The target is thioredoxin from Latilactobacillus.

Target sequence: MIQTVTEQNIASFVQTQPLVILDFWADWCAPCRIMTPMITELHEQLADQFGLGTVDVEDQAALAEQYAIQSVPTLLIFKNGQATEKVTGAFPKEKLKRYLDKKIAEM

Starting antibody Fv, numbered sequentially along each chain: VH: QVELVQSGAEVKKPGESLKISCKGSGYSSNTLDDGWVRQAPGKGLEWMGEIDIDTSVIEYSPSFQGQVTISADKSISTAYLQWSSLKASDTAMYYCARESVNEGTYAYWGQGTLVTVSS VL: DIALTQPASVSGSPGQSITISCTGTSSDVEGFSYVSWYQQHPGKAPKLMIYENSKRPSGVSNRFSGSKSGNTASLTISGLQAEDEADYYCSSLNLYLSRYVFGGGTKLTVL

Backbone model:
Amino acid sequence: MIQTVTEQNIASFVQTQPLVILDFWADWCAPCRIMTPMITELHEQLADQFGLGTVDVEDQAALAEQYAIQSVPTLLIFKNGQATEKVTGAFPKEKLKRYLDKKIAEM
Amino acid sequence: QVELVQSGAEVKKPGESLKISCKGSGYSSNTLDDGWVRQAPGKGLEWMGEIDIDTSVIEYSPSFQGQVTISADKSISTAYLQWSSLKASDTAMYYCARESVNEGTYAYWGQGTLVTVSS
Amino acid sequence: DIALTQPASVSGSPGQSITISCTGTSSDVEGFSYVSWYQQHPGKAPKLMIYENSKRPSGVSNRFSGSKSGNTASLTISGLQAEDEADYYCSSLNLYLSRYVFGGGTKLTVL
Repeated sequence: MIQTVTEQNIASFVQTQPLVILDFWADWCAPCRIMTPMITELHEQLADQFGLGTVDVEDQAALAEQYAIQSVPTLLIFKNGQATEKVTGAFPKEKLKRYLDKKIAEM
Repeated sequence: QVELVQSGAEVKKPGESLKISCKGSGYSSNTLDDGWVRQAPGKGLEWMGEIDIDTSVIEYSPSFQGQVTISADKSISTAYLQWSSLKASDTAMYYCARESVNEGTYAYWGQGTLVTVSS
Repeated sequence: DIALTQPASVSGSPGQSITISCTGTSSDVEGFSYVSWYQQHPGKAPKLMIYENSKRPSGVSNRFSGSKSGNTASLTISGLQAEDEADYYCSSLNLYLSRYVFGGGTKLTVL
């Protein structure tokens, strides 16, 4: 199950698994229409290996500001509860899968 | 620091085979595919295709499908571009380039390999 | 079929601003594609100047800016300097097909 993330639950959610990924998105973002379904599908295939949350930047402007999210889509990578890197932009699915496999292997 | 070092210039005759290489150093989980880009003398850049060195998944430009072979040797972090029978029209500079995850495109480029095919 | 059209050449004087256009079909520029811009000096490998339509890599001057509207991407160079004289290529990455295409290139002359 994918968690909708807000200011209220982010601190708890990023502690739920060693690797947690937050997908920052917006309705007006055309590349997000590719990226969000792709990462959702990959999460189903790899479900026990990372937590997935989604952040609507229109609803959660304070979170976007806190983590300096300047464009969407952006993946924010948490390792052991700490934000470690951001990756902006959408990817073709196979490239995104390879990136995720590398992040899982780093744990 | 990612660095791509290509094999040296080649002078060949039509009909000969050739395999050129692109060796990467400074490996990082923040890189993706290696691409090959052709530049004929006085002409622009042409994308030929790309390969994931770790999985050997390849994408070819439709213009180059069946004209060249892209391959890799994961154990030495090297991508290859290969012709079975060179033509004079293959005379060009050939660049390899590597995608960065942060830019989502070719952030790193090799120095180029000049291939000259003449009788 | 798929092509990105750039003007063959553009020119400007030191201190001026110039814009280089890159026009394609809707699948090449608009929608599910990202445009990048590369600078190439004679005898050198290309250098990434703009990615994801408008973003600059670290170390690239803020005199370089990119934009995309409809089927046209633009590279704008402000405060032209002699060292900006080079060839400039746009490229498009199609996010569904995972394929790149380059424009034909634009020669910038600084007069």

All structures here are computed, so every effect on binding is a prediction rather than a measurement.

The first mutant changes heavy-chain serine 28 to threonine, and predicted binding is essentially unchanged. In CDR-H1, Ser28 has no stable contact with the target, and threonine only grazes target Lys102. The starting design remains the template, the best design so far, on which each mutant is built and against which it is judged.

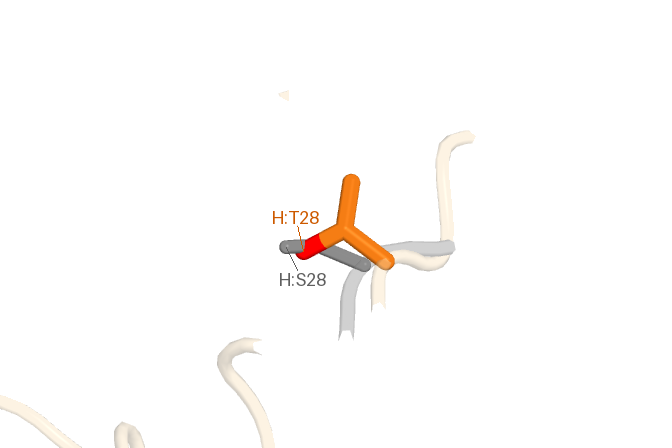
Heavy-chain serine 28 to threonine, with the old side chain gray and the new one orange; target residues, blue in close-ups, are too distant to appear. Throughout, dashed lines are the polar contacts of just the one model drawn; the text follows the consensus of the predictions, so the two can differ.

Changing heavy-chain aspartate 52 to lysine greatly reduces predicted binding. This CDR-H2 aspartate lies against target Arg98 and forms a salt bridge with it. Lysine probably turns that attraction into repulsion, although the mutant cannot be placed reliably on the target.

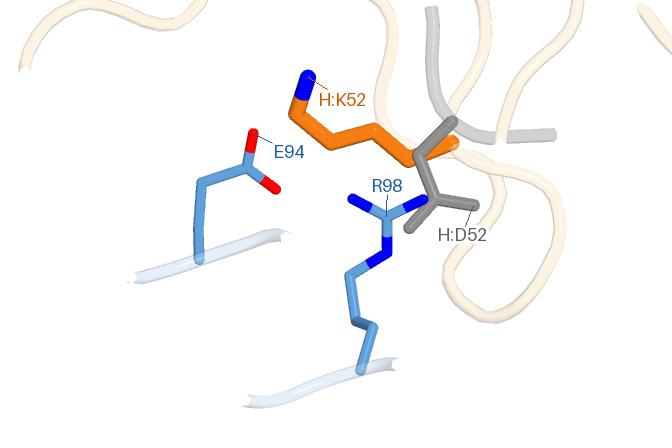
Heavy-chain aspartate 52 to lysine, with target Glu94 and Arg98.

Changing light-chain lysine 55 to leucine greatly improves predicted binding. In CDR-L2, lysine hydrogen-bonds to target Ser71, whereas leucine only brushes target Ser71 and Thr88. Elsewhere, the backbones of heavy-chain Ser29 and Val101 gain hydrogen bonds to target Lys103 and Thr88, respectively. Removing the lysine may let the whole interface settle more favorably. This mutant becomes the template.

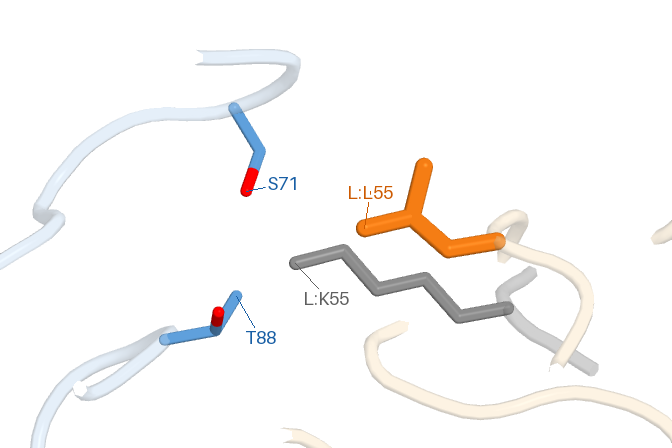
Light-chain lysine 55 to leucine, with target Ser71 and Thr88.

With light-chain arginine 99 to glutamate, in CDR-L3, predicted binding is improved. Neither residue holds a contact with the target, but light-chain Tyr34 trades target Ala90 for Val72 and Pro73, and light-chain Leu55 comes to rest on target Gln70. The charge reversal plausibly suits a site rich in lysine and arginine, even at a distance. The edit is kept.

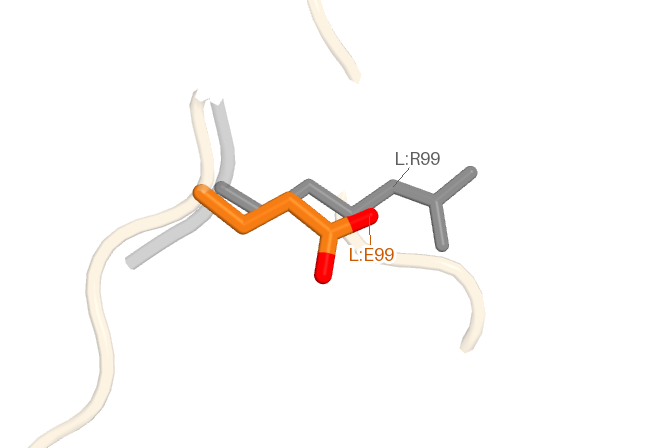
Light-chain arginine 99 to glutamate, with no target residue near enough to show.

Heavy-chain serine 28 to threonine, repeated on the current template, improves predicted binding. Neither side chain engages the target steadily, and light-chain Tyr34 loses its contact with target Gly89, so the contacts do not explain the gain. The effect of this edit may depend on the surrounding sequence. Thr28 is carried forward.

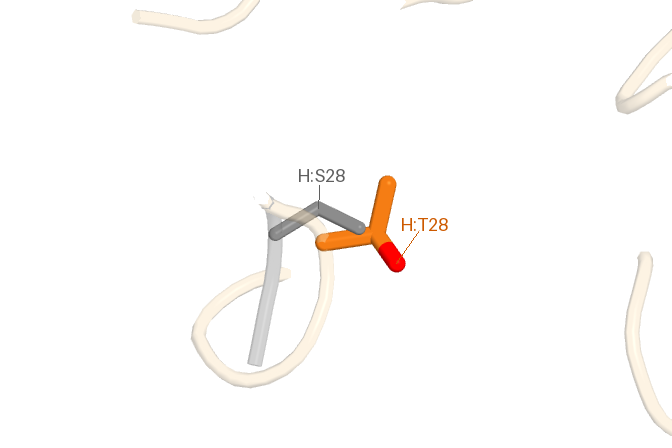
Heavy-chain serine 28 to threonine, with no target residue within drawing range.

One mutant combines heavy-chain aspartate 33 to glycine and glycine 104 to serine with light-chain tyrosine 51 to methionine and leucine 93 to isoleucine. Predicted binding falls sharply. Heavy-chain Gly33 gives up the CDR-H1 salt bridges to target Lys95 and Arg98, and light-chain Met51, in the framework, loses the tyrosine's packing against target Thr88. Light-chain Ile93 still meets target Pro92, while heavy-chain position 104 remains a marginal contact. The lost salt bridges are a plausible cause, but no edit is tested alone.

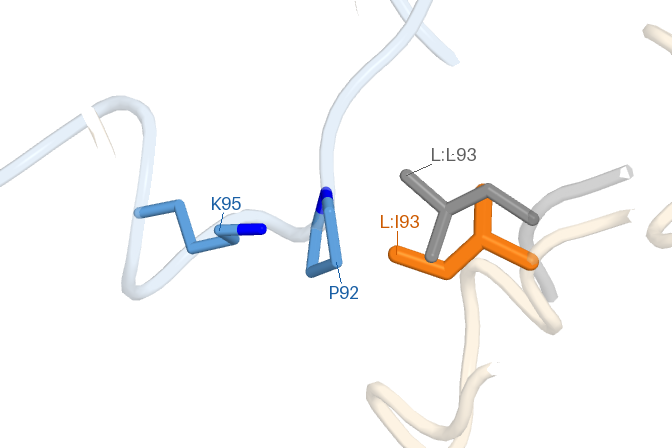
Light-chain leucine 93 to isoleucine, with target Pro92 and Lys95.

Light-chain serine 98 to arginine leaves predicted binding about the same. Both side chains rest against target Pro92 from CDR-L3, and an added contact between light-chain Leu95 and that proline brings no evident benefit. The template keeps serine.

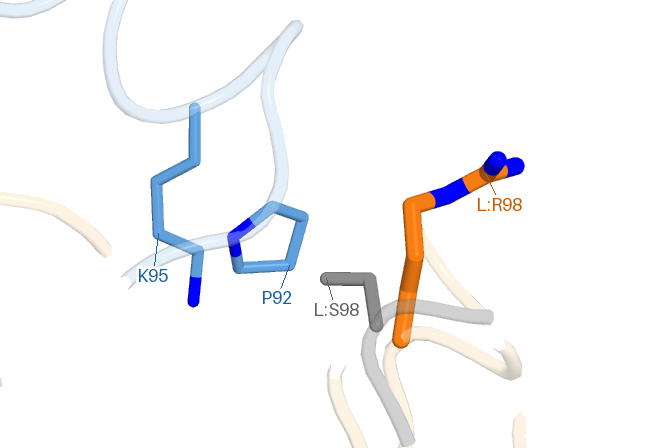
Light-chain serine 98 to arginine, with target Pro92 and Lys95.

For heavy-chain leucine 32 to proline, predicted binding is strongly reduced. Leucine reaches from CDR-H1 to target Phe91, Lys95 and Tyr99, and proline keeps none of these contacts. The neighboring heavy-chain Asp33 also loses its salt bridge to target Arg98. Proline probably both removes a hydrophobic anchor and distorts the loop.

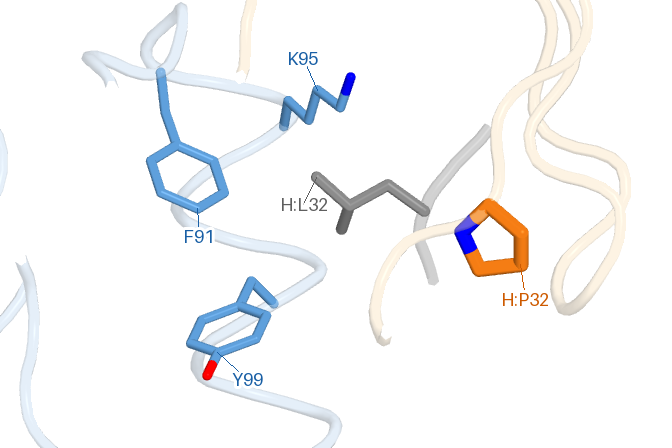
Heavy-chain leucine 32 to proline, with target Phe91, Lys95 and Tyr99.

In the same loop, heavy-chain serine 29 to tyrosine causes a large drop in predicted binding. The serine's backbone hydrogen bond to target Lys103 gives way to a glancing contact with target Glu85. Heavy-chain Glu99 no longer packs against target Lys95, and heavy-chain Val101 loses its backbone bond to target Thr88. These wider losses suggest that the bulky ring shifts the antibody on the target.

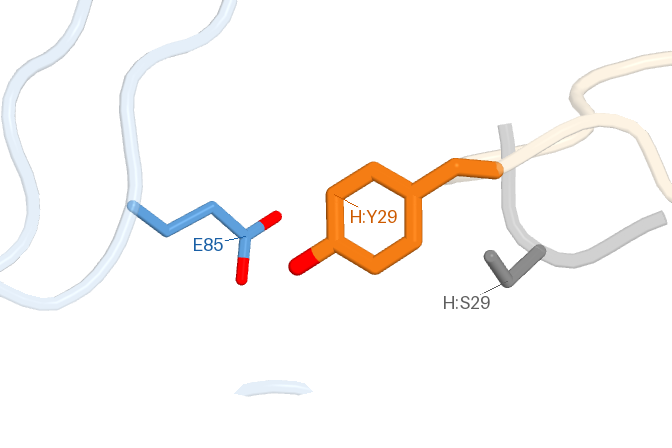
Heavy-chain serine 29 to tyrosine, with target Glu85 and the old binder superimposed on the new pose.

Light-chain serine 98 to asparagine makes no appreciable difference to predicted binding. Like serine and arginine, asparagine sits against target Pro92, so this contact seems to ask little of the side chain. The template stands.

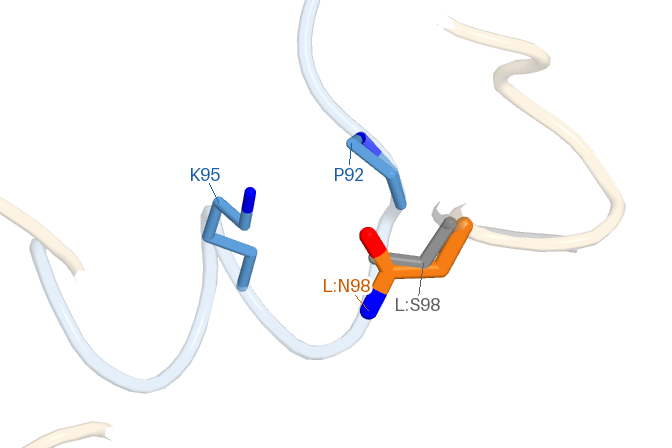
Light-chain serine 98 to asparagine, with target Pro92 and Lys95.

Heavy-chain serine 29 to alanine, threonine 31 to asparagine and valine 57 to isoleucine, together with light-chain serine 98 to glycine, leave predicted binding roughly unchanged. In the heavy chain, Ala29 loses the bond to target Lys103, position 31 stays out of steady contact, and Ile57 preserves packing against target Arg98. Light-chain Gly98 only skims target Pro92. A new hydrogen bond from heavy-chain Asn30 to target Glu85 may offset the losses. Set beside the tyrosine result, this suggests that small size matters more at heavy-chain position 29 than the hydrogen bond. None of these edits is kept.

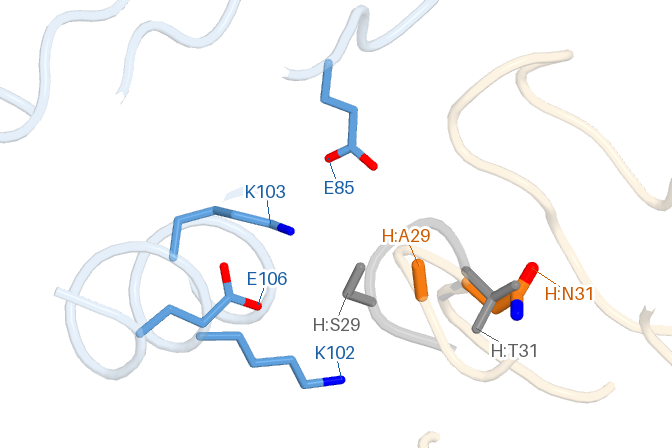
Heavy-chain serine 29 to alanine and threonine 31 to asparagine, with target Glu85, Lys102, Lys103 and Glu106.

With heavy-chain valine 101 to aspartate, predicted binding is greatly reduced. This CDR-H3 valine nestles against target Glu85, Val87 and Tyr99. Aspartate retains the backbone pairing with target Thr88 but loses that packing, and heavy-chain Leu32 parts from target Lys95 and Tyr99. A carboxylate is probably ill suited to a largely nonpolar patch bordered by a glutamate.

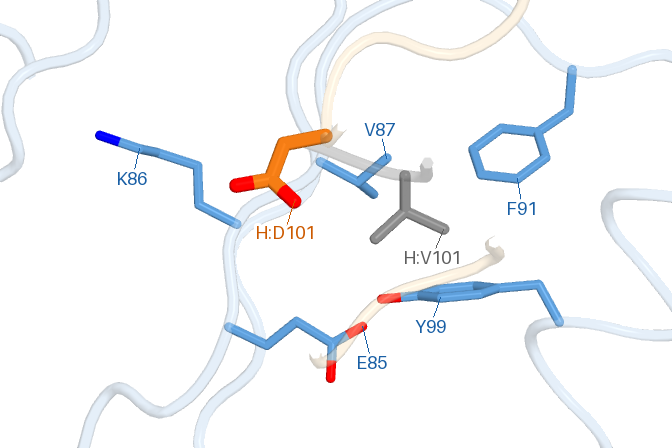
Heavy-chain valine 101 to aspartate, with target Glu85, Lys86, Val87, Phe91 and Tyr99.

After light-chain leucine 55 to threonine, predicted binding stays about level. Leucine lies against target Gln70, which threonine scarcely reaches. The earlier gain here therefore seems to owe more to removing lysine than to leucine's own packing. Leu55 stays in the template.

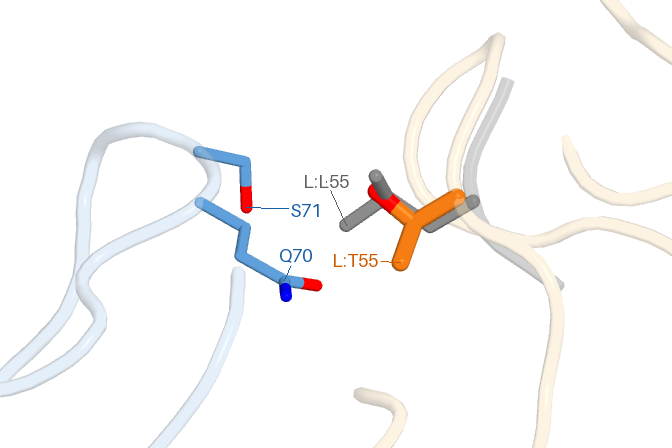
Light-chain leucine 55 to threonine, with target Gln70 and Ser71.

Combining heavy-chain valine 57 to isoleucine and glycine 104 to alanine with light-chain glycine 31 to serine and leucine 55 to lysine sharply reduces predicted binding. Heavy-chain Ile57 still meets target Arg98, and heavy-chain Ala104 firms up a contact with target Phe91. Light-chain Ser31 loses a faint contact with target Ile34, while light-chain Lys55 exchanges packing against target Gln70 for its former hydrogen bond to target Ser71. The earlier single edit at position 55 makes lysine the likeliest cause, though the others may contribute. The template is retained.

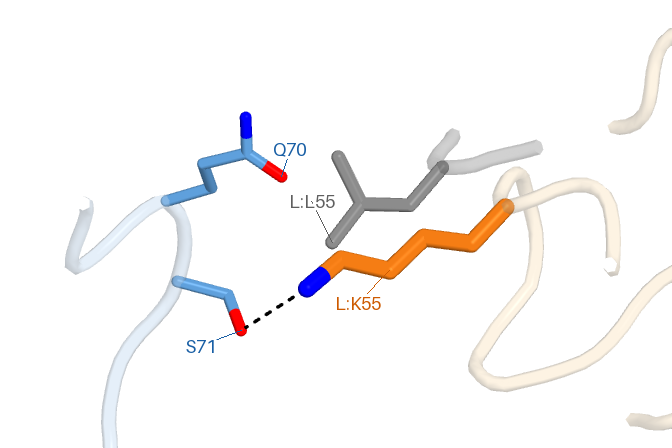
Light-chain leucine 55 to lysine, with target Gln70 and Ser71.

Combining heavy-chain threonine 55 to glutamate with light-chain phenylalanine 32 to tryptophan, tyrosine 34 to glycine and glutamate 52 to aspartate improves predicted binding. In CDR-L2, light-chain Asp52 hydrogen-bonds to target Ser71, where glutamate only packed, and stays against target Thr88. Light-chain positions 32 and 34, in CDR-L1, lose contact with target Pro31, as does heavy-chain position 55 with target Arg98. The new hydrogen bond or the extra negative charge near the target's basic helix may help, but the effects cannot be separated. All four edits are kept.

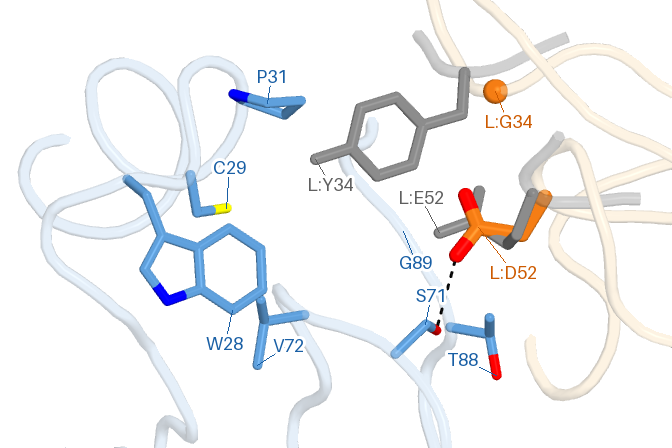
Light-chain glutamate 52 to aspartate and tyrosine 34 to glycine, with target residues including Pro31, Ser71, Val72 and Thr88.

This mutant is the best of the series, with predicted binding greatly improved over the start. It carries heavy-chain Thr28 and Glu55, and light-chain Trp32, Gly34, Asp52, Leu55 and Glu99.

Final sequence: VH: QVELVQSGAEVKKPGESLKISCKGSGYTSNTLDDGWVRQAPGKGLEWMGEIDIDESVIEYSPSFQGQVTISADKSISTAYLQWSSLKASDTAMYYCARESVNEGTYAYWGQGTLVTVSS VL: DIALTQPASVSGSPGQSITISCTGTSSDVEGWSGVSWYQQHPGKAPKLMIYDNSLRPSGVSNRFSGSKSGNTASLTISGLQAEDEADYYCSSLNLYLSEYVFGGGTKLTVL

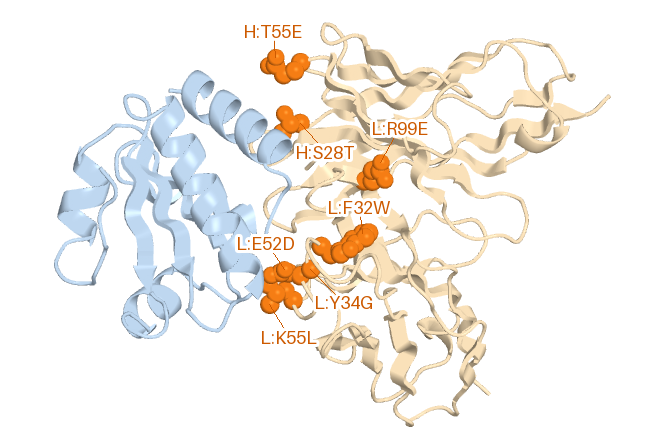
The final complex, with the target pale blue, the binder pale orange and side chains that differ from the start as orange spheres.

Against this target, the predictions favor acidic side chains facing the basic helix: heavy-chain Asp33, Glu50, Asp52, Asp54 and Glu99 form a salt-bridge network with target Lys95, Arg98 and Lys102. Beside it they favor aliphatic anchors, with heavy-chain Leu32 against that helix and heavy-chain Val101 against target Val87, Phe91 and Tyr99, its backbone paired with target Thr88. Light-chain Leu93 and Leu95 cover the nonpolar surface at target Ile34 and Ala90 to Pro92. Light-chain Tyr51, Asp52 and an uncharged residue at position 55, such as leucine or threonine, suit the edge formed by target Gln70, Ser71 and Thr88, while light-chain position 98 accepts varied side chains.

The predictions disfavor lysine at heavy-chain position 52 or light-chain position 55 and, in the heavy chain, a bulky ring at 29, proline at 32 and aspartate at 101. Negative charge appears useful toward the basic helix, but not in place of a hydrophobic anchor.